Client: My target is a short chain dehydrogenase-like domain protein from Tsuneonella: MAQAVLRIGPLPGDALDAAQVFYADWAPKARLLLQSEALSLALVINSGEFQGEGWIHSAVQELARAFSVKRVNALIGGDDAAIAATLAYLERAPGVTGQCFQVDSLSVDERAG

My starting minibinder is: NIPLKGVRAITDLKRYVSTMSGVMSKKELIKRLKAMRKEFKEAGLLNPSIEKQFDEQIAYLKS

Structure prediction before any mutation:
Amino acid sequence: MAQAVLRIGPLPGDALDAAQVFYADWAPKARLLLQSEALSLALVINSGEFQGEGWIHSAVQELARAFSVKRVNALIGGDDAAIAATLAYLERAPGVTGQCFQVDSLSVDERAG
Amino acid sequence: NIPLKGVRAITDLKRYVSTMSGVMSKKELIKRLKAMRKEFKEAGLLNPSIEKQFDEQIAYLKS
């Protein structure tokens, strides 16, 4: 298995509540995946546009520290096609770890003219 | 090597370097930062702010 993907379920709107739910319910699952044969982990958080949530950065970087020979990143938002393209990039991007990526929900290619 | 469209990196490299310093050497961190910068450039994820962060952290680790 090259890359594991953890799709985070609905989180509360409040940042403190969202962080609590993540660490209680989702972080243990992320750790189990990182303890498996996977070489990297991508968290998919479908909470719309990133709002400067400090806990997301901290969680991703602490997971990357705890499993430092593996790569751990998070994707925030986006439609399914954009998420899939970003996941394919992350799977093949050595050295990219501990990072958060905001993925657009609507294609910018519709504006290319 | 294909630029990503509609994706922005939300990067805090000072925090990343601080977090990782407990588990790897300065040499390894510099190597990882250079690799990450290369991947960001190839994917079209570098902007002036992120590039400045790479420069500052690599300089800090070399000092």

How does it sit?

Consultant: Every structure and outcome here is computed rather than measured. Residues I number below 50 are the binder's, and the rest are the target's. The binder's strand pairs with the target's around Cys100 and Gln102. Its first helix lies against Gln61 to Arg65, and its second covers Tyr89, the loop around Val96, and Phe101.

Client: The first trial puts methionine in place of both Leu4, which touches Tyr89, and Ile10, which touches Phe50, His57, Cys100 and Gln102. Is this a worse binder?

Consultant: No, predicted binding is about the same, so the start remains the incumbent. Met4 adds Thr86, and Met10 keeps similar neighbours. Flexible hydrophobic chains seem tolerated here.

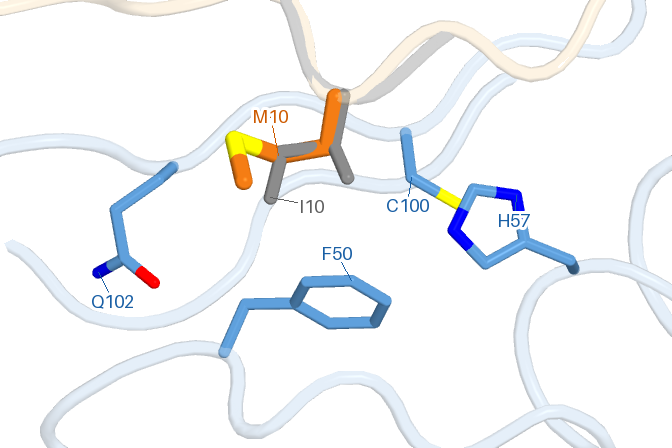
Methionine in place of Ile10 near Phe50 and Cys100, with the old side chain gray, the new orange and target residues blue. Each close-up shows one of several predicted models, with close polar atoms joined by dashes; the text counts only contacts that most of the models share.

Client: Next is glutamine in place of Arg15, against Gln61, and aspartate in place of Glu39, against Ala93, Pro94 and Val96. Beneficial, detrimental or neutral?

Consultant: Predicted beneficial, and both carry forward. Gln15 still meets Gln61, while Asp39 gains a hydrogen bond to Gly95's backbone. The shorter acid may suit that loop, though either mutation could be responsible.

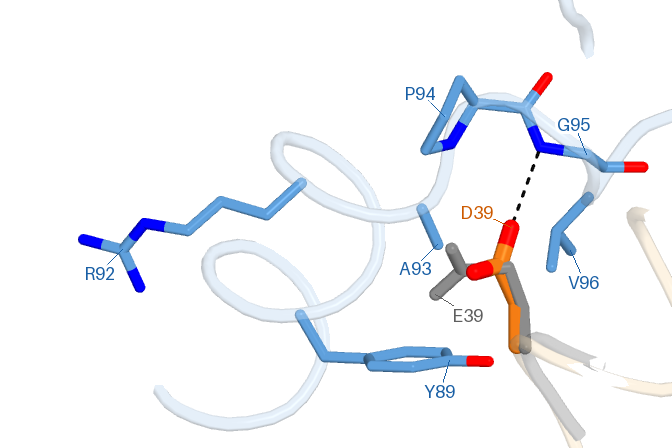
Aspartate in place of Glu39, near Tyr89 and Gly95.

Client: Would glycine in place of Lys5, which grazes Leu106, and glutamate in place of Arg8, which contacts Gln102 and salt-bridges Asp104, help or hurt?

Consultant: Hurt badly, in the prediction. The salt bridge goes, as does Gly6's backbone bond to Asp104. Charge repulsion and a floppier loop could both contribute.

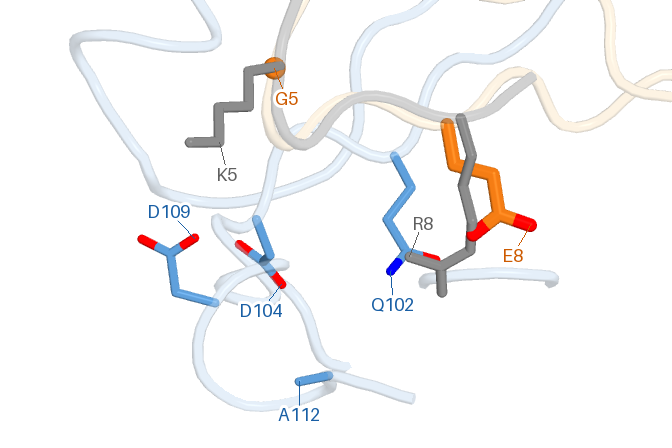
Glutamate in place of Arg8 and glycine in place of Lys5, near Gln102 and Asp104.

Client: With phenylalanine in place of Tyr16, on Thr97 and Gly98, and aspartate in place of Ser18, which has no lasting contact, how well does it bind?

Consultant: Probably better, by the prediction, and both join the incumbent. Phe16 keeps the same partners, Asp18 makes no stable contact, and Arg32 gains a bond to Pro94's backbone. The tyrosine hydroxyl looks dispensable.

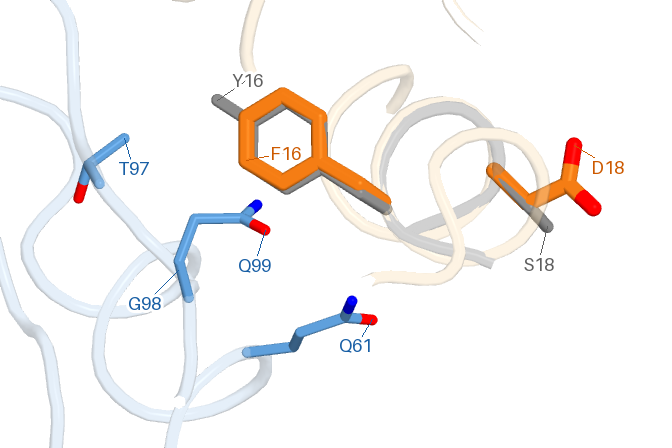
Phenylalanine in place of Tyr16 and aspartate in place of Ser18, with Thr97 and Gly98.

Client: Is a variant with leucine in place of both Ala9, on Phe101, and Phe16, on Thr97 and Gly98, worse than the incumbent?

Consultant: Yes, it is predicted far worse. Leu9 still touches Phe101, but Leu16 leaves the loop for Gln61. A flat ring may fit better over glycine.

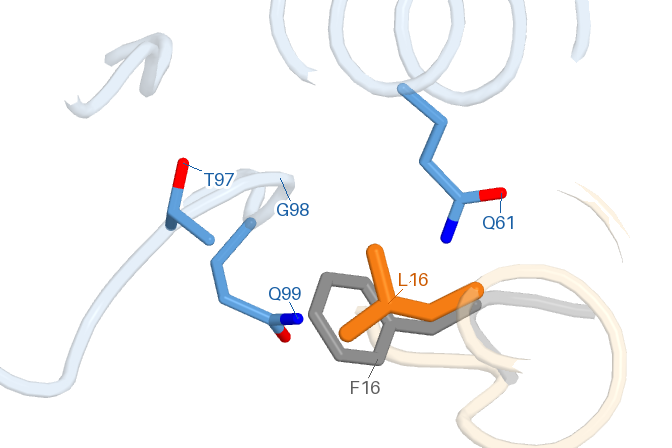
Leucine in place of Phe16, near Gln61, Thr97 and Gly98.

Client: Is binding impaired by leucine in place of Arg8, against Gln102, and tryptophan in place of Phe40, against Val96, Gln99 and Phe101?

Consultant: Yes, predicted binding is severely impaired. Leu8 keeps only the backbone bond, and Trp40 loses Val96. The larger ring may fit this hydrophobic patch poorly.

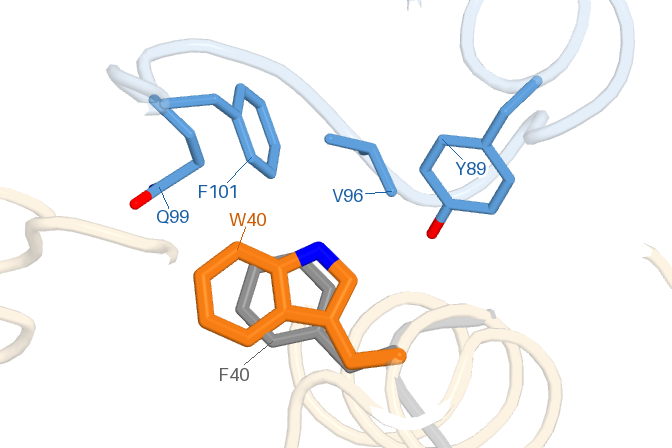
Tryptophan in place of Phe40, near Val96 and Phe101.

Client: Take tyrosine in place of Ile10, beside Cys100 and Gln102, and phenylalanine in place of Val23, on Arg65 and Ser68. A worse binder?

Consultant: Yes, much worse in the model. Tyr10 keeps its contacts and adds a backbone bond to His57, but Phe23 loses both partners, perhaps through excess bulk.

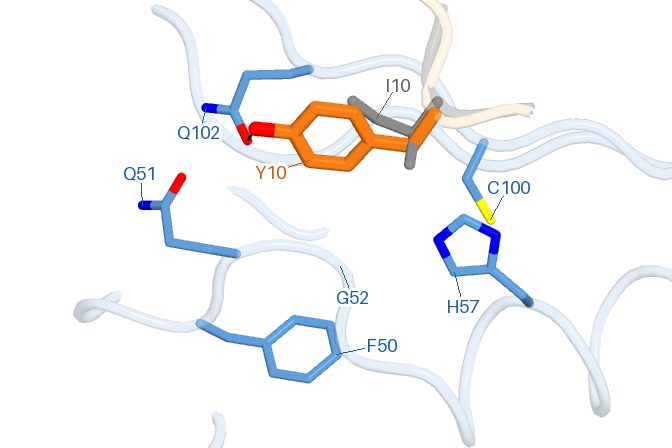
Tyrosine in place of Ile10, near His57 and Cys100.

Client: How would you label threonine in place of Arg8, against Gln102, with tyrosine in place of Met20, against Ala64, Arg65 and Ser68?

Consultant: Strongly detrimental, as predicted. Thr8 retains just the backbone bond. Tyr20 bonds to Ala64's backbone, but Phe16 and Arg32 lose loop contacts, so the ring may displace its neighbours.

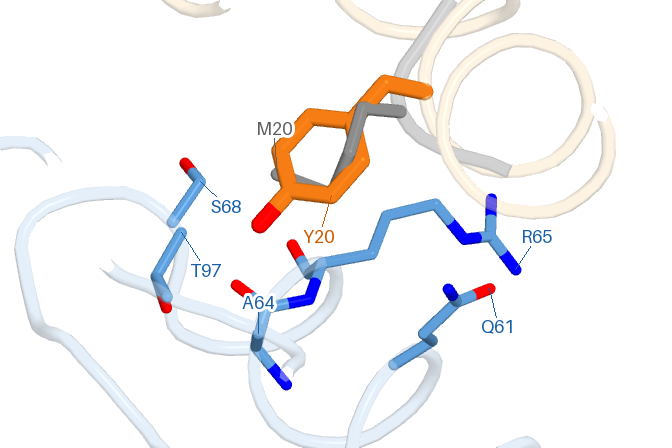
Tyrosine in place of Met20, near Ala64 and Arg65.

Client: Does isoleucine in place of Leu4, on Ala85, Thr86 and Tyr89, with tryptophan in place of Thr11, hydrogen-bonded to Gln99, help or hurt?

Consultant: It is expected to hurt greatly. Ile4 loses Ala85, and Trp11 merely brushes His57. Losing a small polar partner for Gln99 may matter.

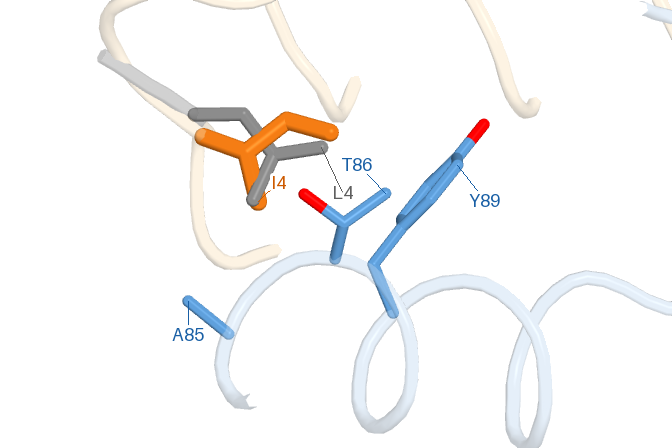
Isoleucine in place of Leu4, near Ala85, Thr86 and Tyr89.

Client: How does it bind with valine in place of Ile10, beside Cys100 and Gln102, and glutamate in place of Met20, on Ala64, Arg65 and Ser68?

Consultant: Probably far less well, the model says. Val10 keeps the strand pairing but loses Gln102, and Glu20 holds only Arg65. Both offer less hydrophobic surface, a plausible cause.

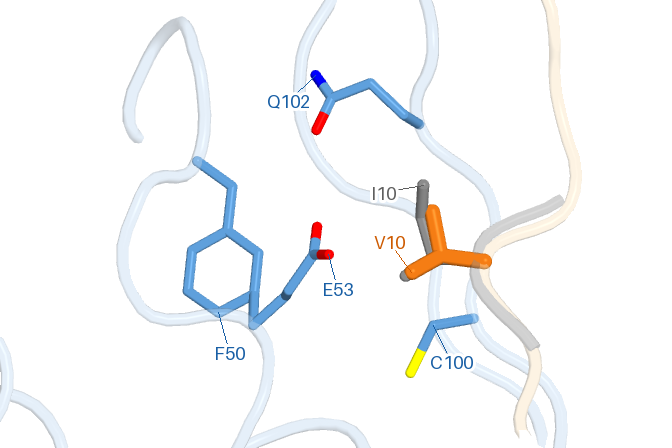
Valine in place of Ile10, near Cys100 and Gln102.

Client: Consider valine in place of Phe16, on Thr97 and Gly98, and methionine in place of Phe40, on Val96, Gln99 and Phe101. Is that variant worse?

Consultant: Yes, far worse by prediction. Val16 shifts to Gln61, and Met40 only skims Tyr89 and Val96. Neither seems to replace a ring's broad face.

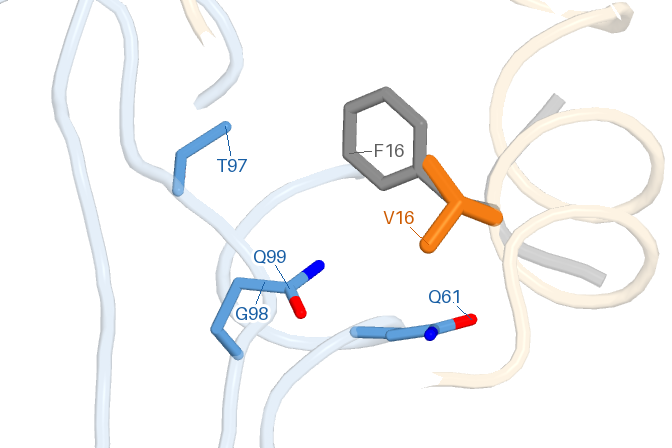
Valine in place of Phe16, near Gln61 and Thr97.

Client: Does histidine in place of Thr11, bonded to Gln99, with glutamate in place of Met36, on Gly95, Val96 and Gln99, impair binding?

Consultant: Yes, predicted binding falls steeply. No reliable placement emerges, so the new contacts are unknown. Burying a charge against Val96 may be costly.

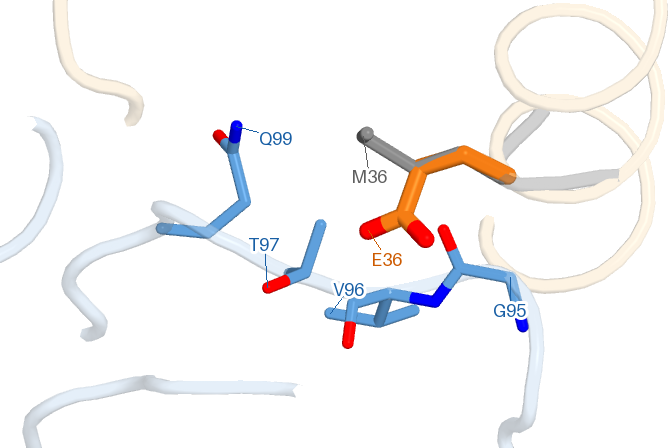
Glutamate in place of Met36 near Gly95 and Val96, with the variant laid onto the earlier pose.

Client: Is the binder worse with valine in place of Ala9, on Phe101, and isoleucine in place of Phe16, on Thr97 and Gly98?

Consultant: Yes, its predicted binding is much worse. Ile16 also moves to Gln61. Val9 adds Gln99 while Phe40 loses Phe101, which hints at crowding.

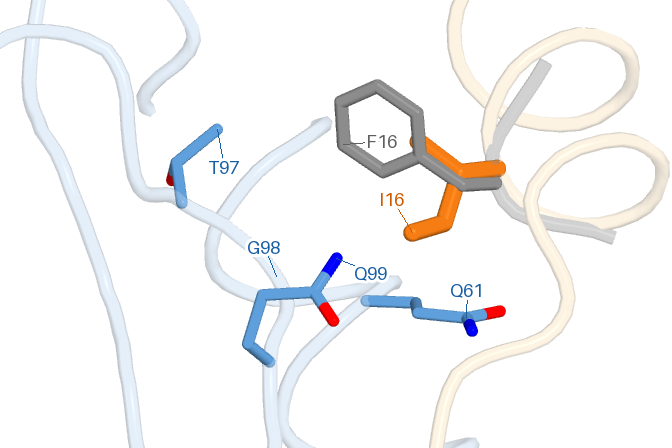
Isoleucine in place of Phe16, near Gln61 and Gly98.

Client: Which label fits serine in place of Arg32, which bonds to the Pro94 and Gly95 backbone and touches Thr97, with asparagine in place of Ala35, which grazes Gly95?

Consultant: Detrimental, according to the prediction. Both new residues only brush Gly95. Serine is probably too short to reach the carbonyls.

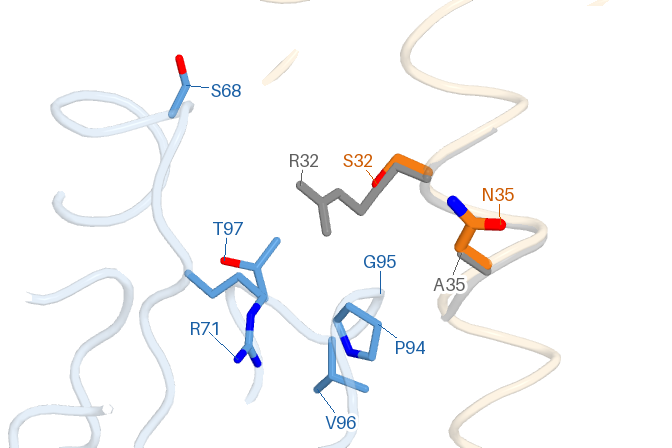
Serine in place of Arg32 and asparagine in place of Ala35, near Pro94 and Gly95.

Client: Would proline in place of Ile2, which has no lasting contact, and glycine in place of Ala43, on Tyr89, help or hurt?

Consultant: They are predicted to help, and both enter the incumbent. Pro2 makes no stable contact, Gly43 hardly meets Tyr89, and Asp39 loses Val96. The contacts don't explain the gain.

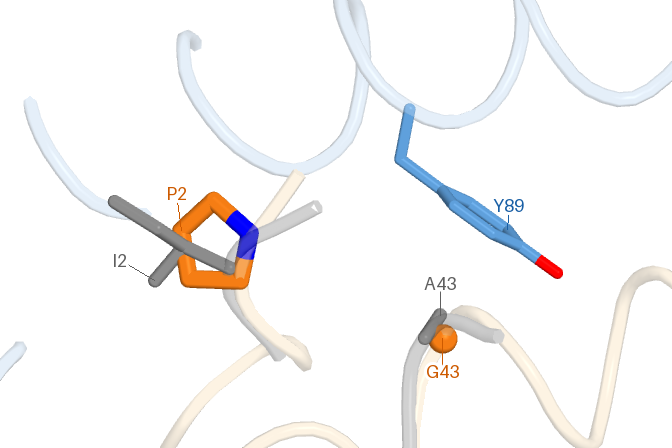
Glycine in place of Ala43 and proline in place of Ile2, with Tyr89.

Client: How well does it bind with serine in place of Lys5, which grazes Leu106, and isoleucine in place of Phe16, on Thr97 and Gly98?

Consultant: Probably far less well, and the model cannot place it with confidence. That fits a need for the ring, though Ser5 may contribute.

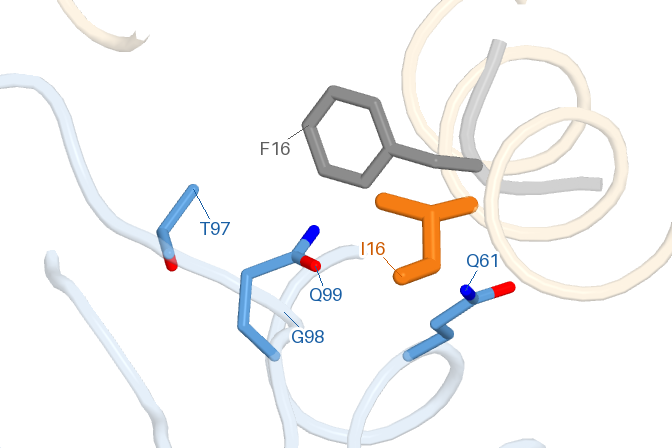
Isoleucine in place of Phe16 near Thr97 and Gly98, with the variant laid onto the earlier pose.

Client: Is a variant worse with tyrosine in place of Asp12, which brushes Gln61, and leucine in place of Asp39, which touches Ala93 and bonds to Tyr89 and Gly95?

Consultant: Yes, it is predicted worse. Tyr12 gains His57 and Leu39 gains Val96, but the hydrogen bonds from positions 32 and 39 to the loop's backbone vanish. Extra packing apparently cannot compensate.

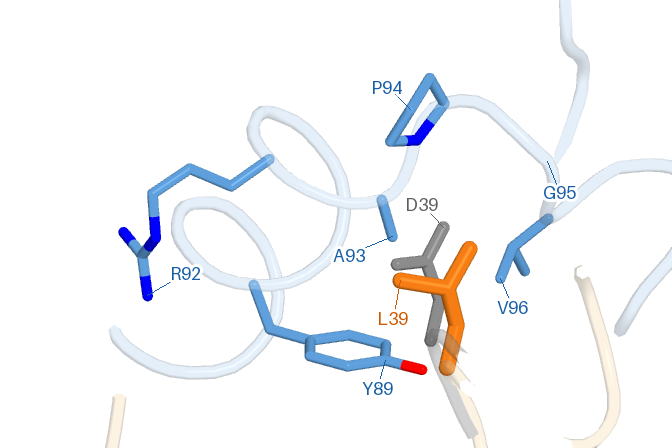
Leucine in place of Asp39, near Ala93, Gly95 and Val96.

Client: Is binding impaired by tyrosine in place of Val7, on Phe101 and Val103, and leucine in place of Arg8, backbone-paired with Gln102?

Consultant: Yes, heavily, as modelled. Both barely reach the target, and the backbone bonds to Gln102 and Asp104 disappear. Tyrosine may pry the strands apart.

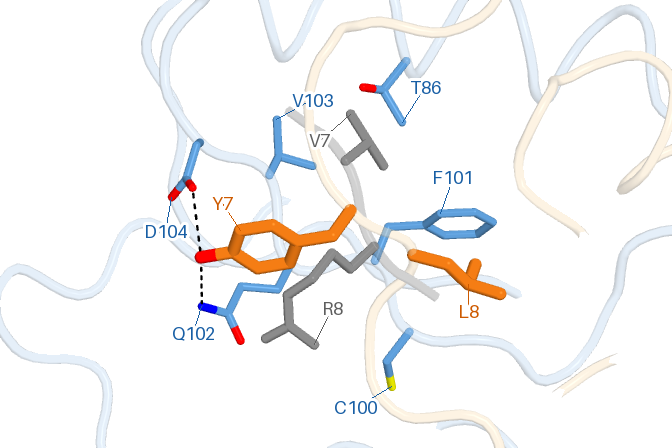
Tyrosine in place of Val7 and leucine in place of Arg8, along Phe101 to Asp104.

Client: Is it a worse binder with glutamate in place of Leu13, which grazes Gln99, and isoleucine in place of Phe40, on Val96, Gln99 and Phe101?

Consultant: Yes, far worse in prediction, with no trustworthy pose. Losing the ring may matter, or Glu13 may disturb the binder's fold.

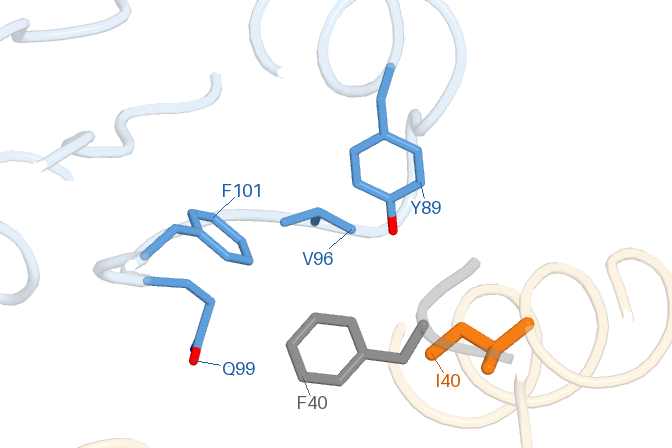
Isoleucine in place of Phe40 near Val96 and Phe101, with the variant laid onto the earlier pose.

Client: Which design comes out best?

Consultant: The one carrying Pro2, Gln15, Phe16, Asp18, Asp39 and Gly43. It is predicted to bind far better than the start, with a confidently modelled interface: NPPLKGVRAITDLKQFVDTMSGVMSKKELIKRLKAMRKDFKEGGLLNPSIEKQFDEQIAYLKS

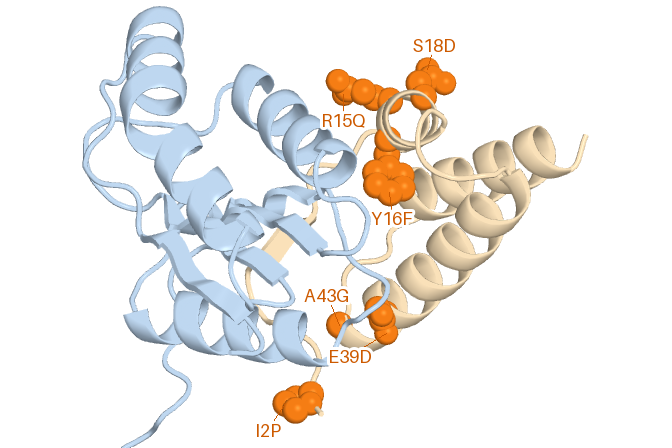
The final complex, with the target pale blue, the binder pale orange and side chains changed from the start as orange spheres.

Client: What does this target want from a binder?

Consultant: Mutations come in pairs, so individual preferences are inferences. The predictions favor backbone pairing from positions 6, 8 and 10 to Asp104, Gln102 and Cys100, with compact Val7 and Ala9 against Phe101, arginine at 8, and isoleucine or methionine at 10. They favor phenylalanine at 16 over Thr97 and Gly98, and at 40 against Val96 and Phe101. Leu4, Met20, Val23 and Met36 supply hydrophobic packing, while Thr11 bonds to Gln99, and Arg32 and Asp39 to the backbone around Gly95. They disfavor aliphatic replacements for either phenylalanine, larger rings at 7, 20, 23 or 40, acids at 8, 20 or 36, and trading the loop's hydrogen bonds for more packing.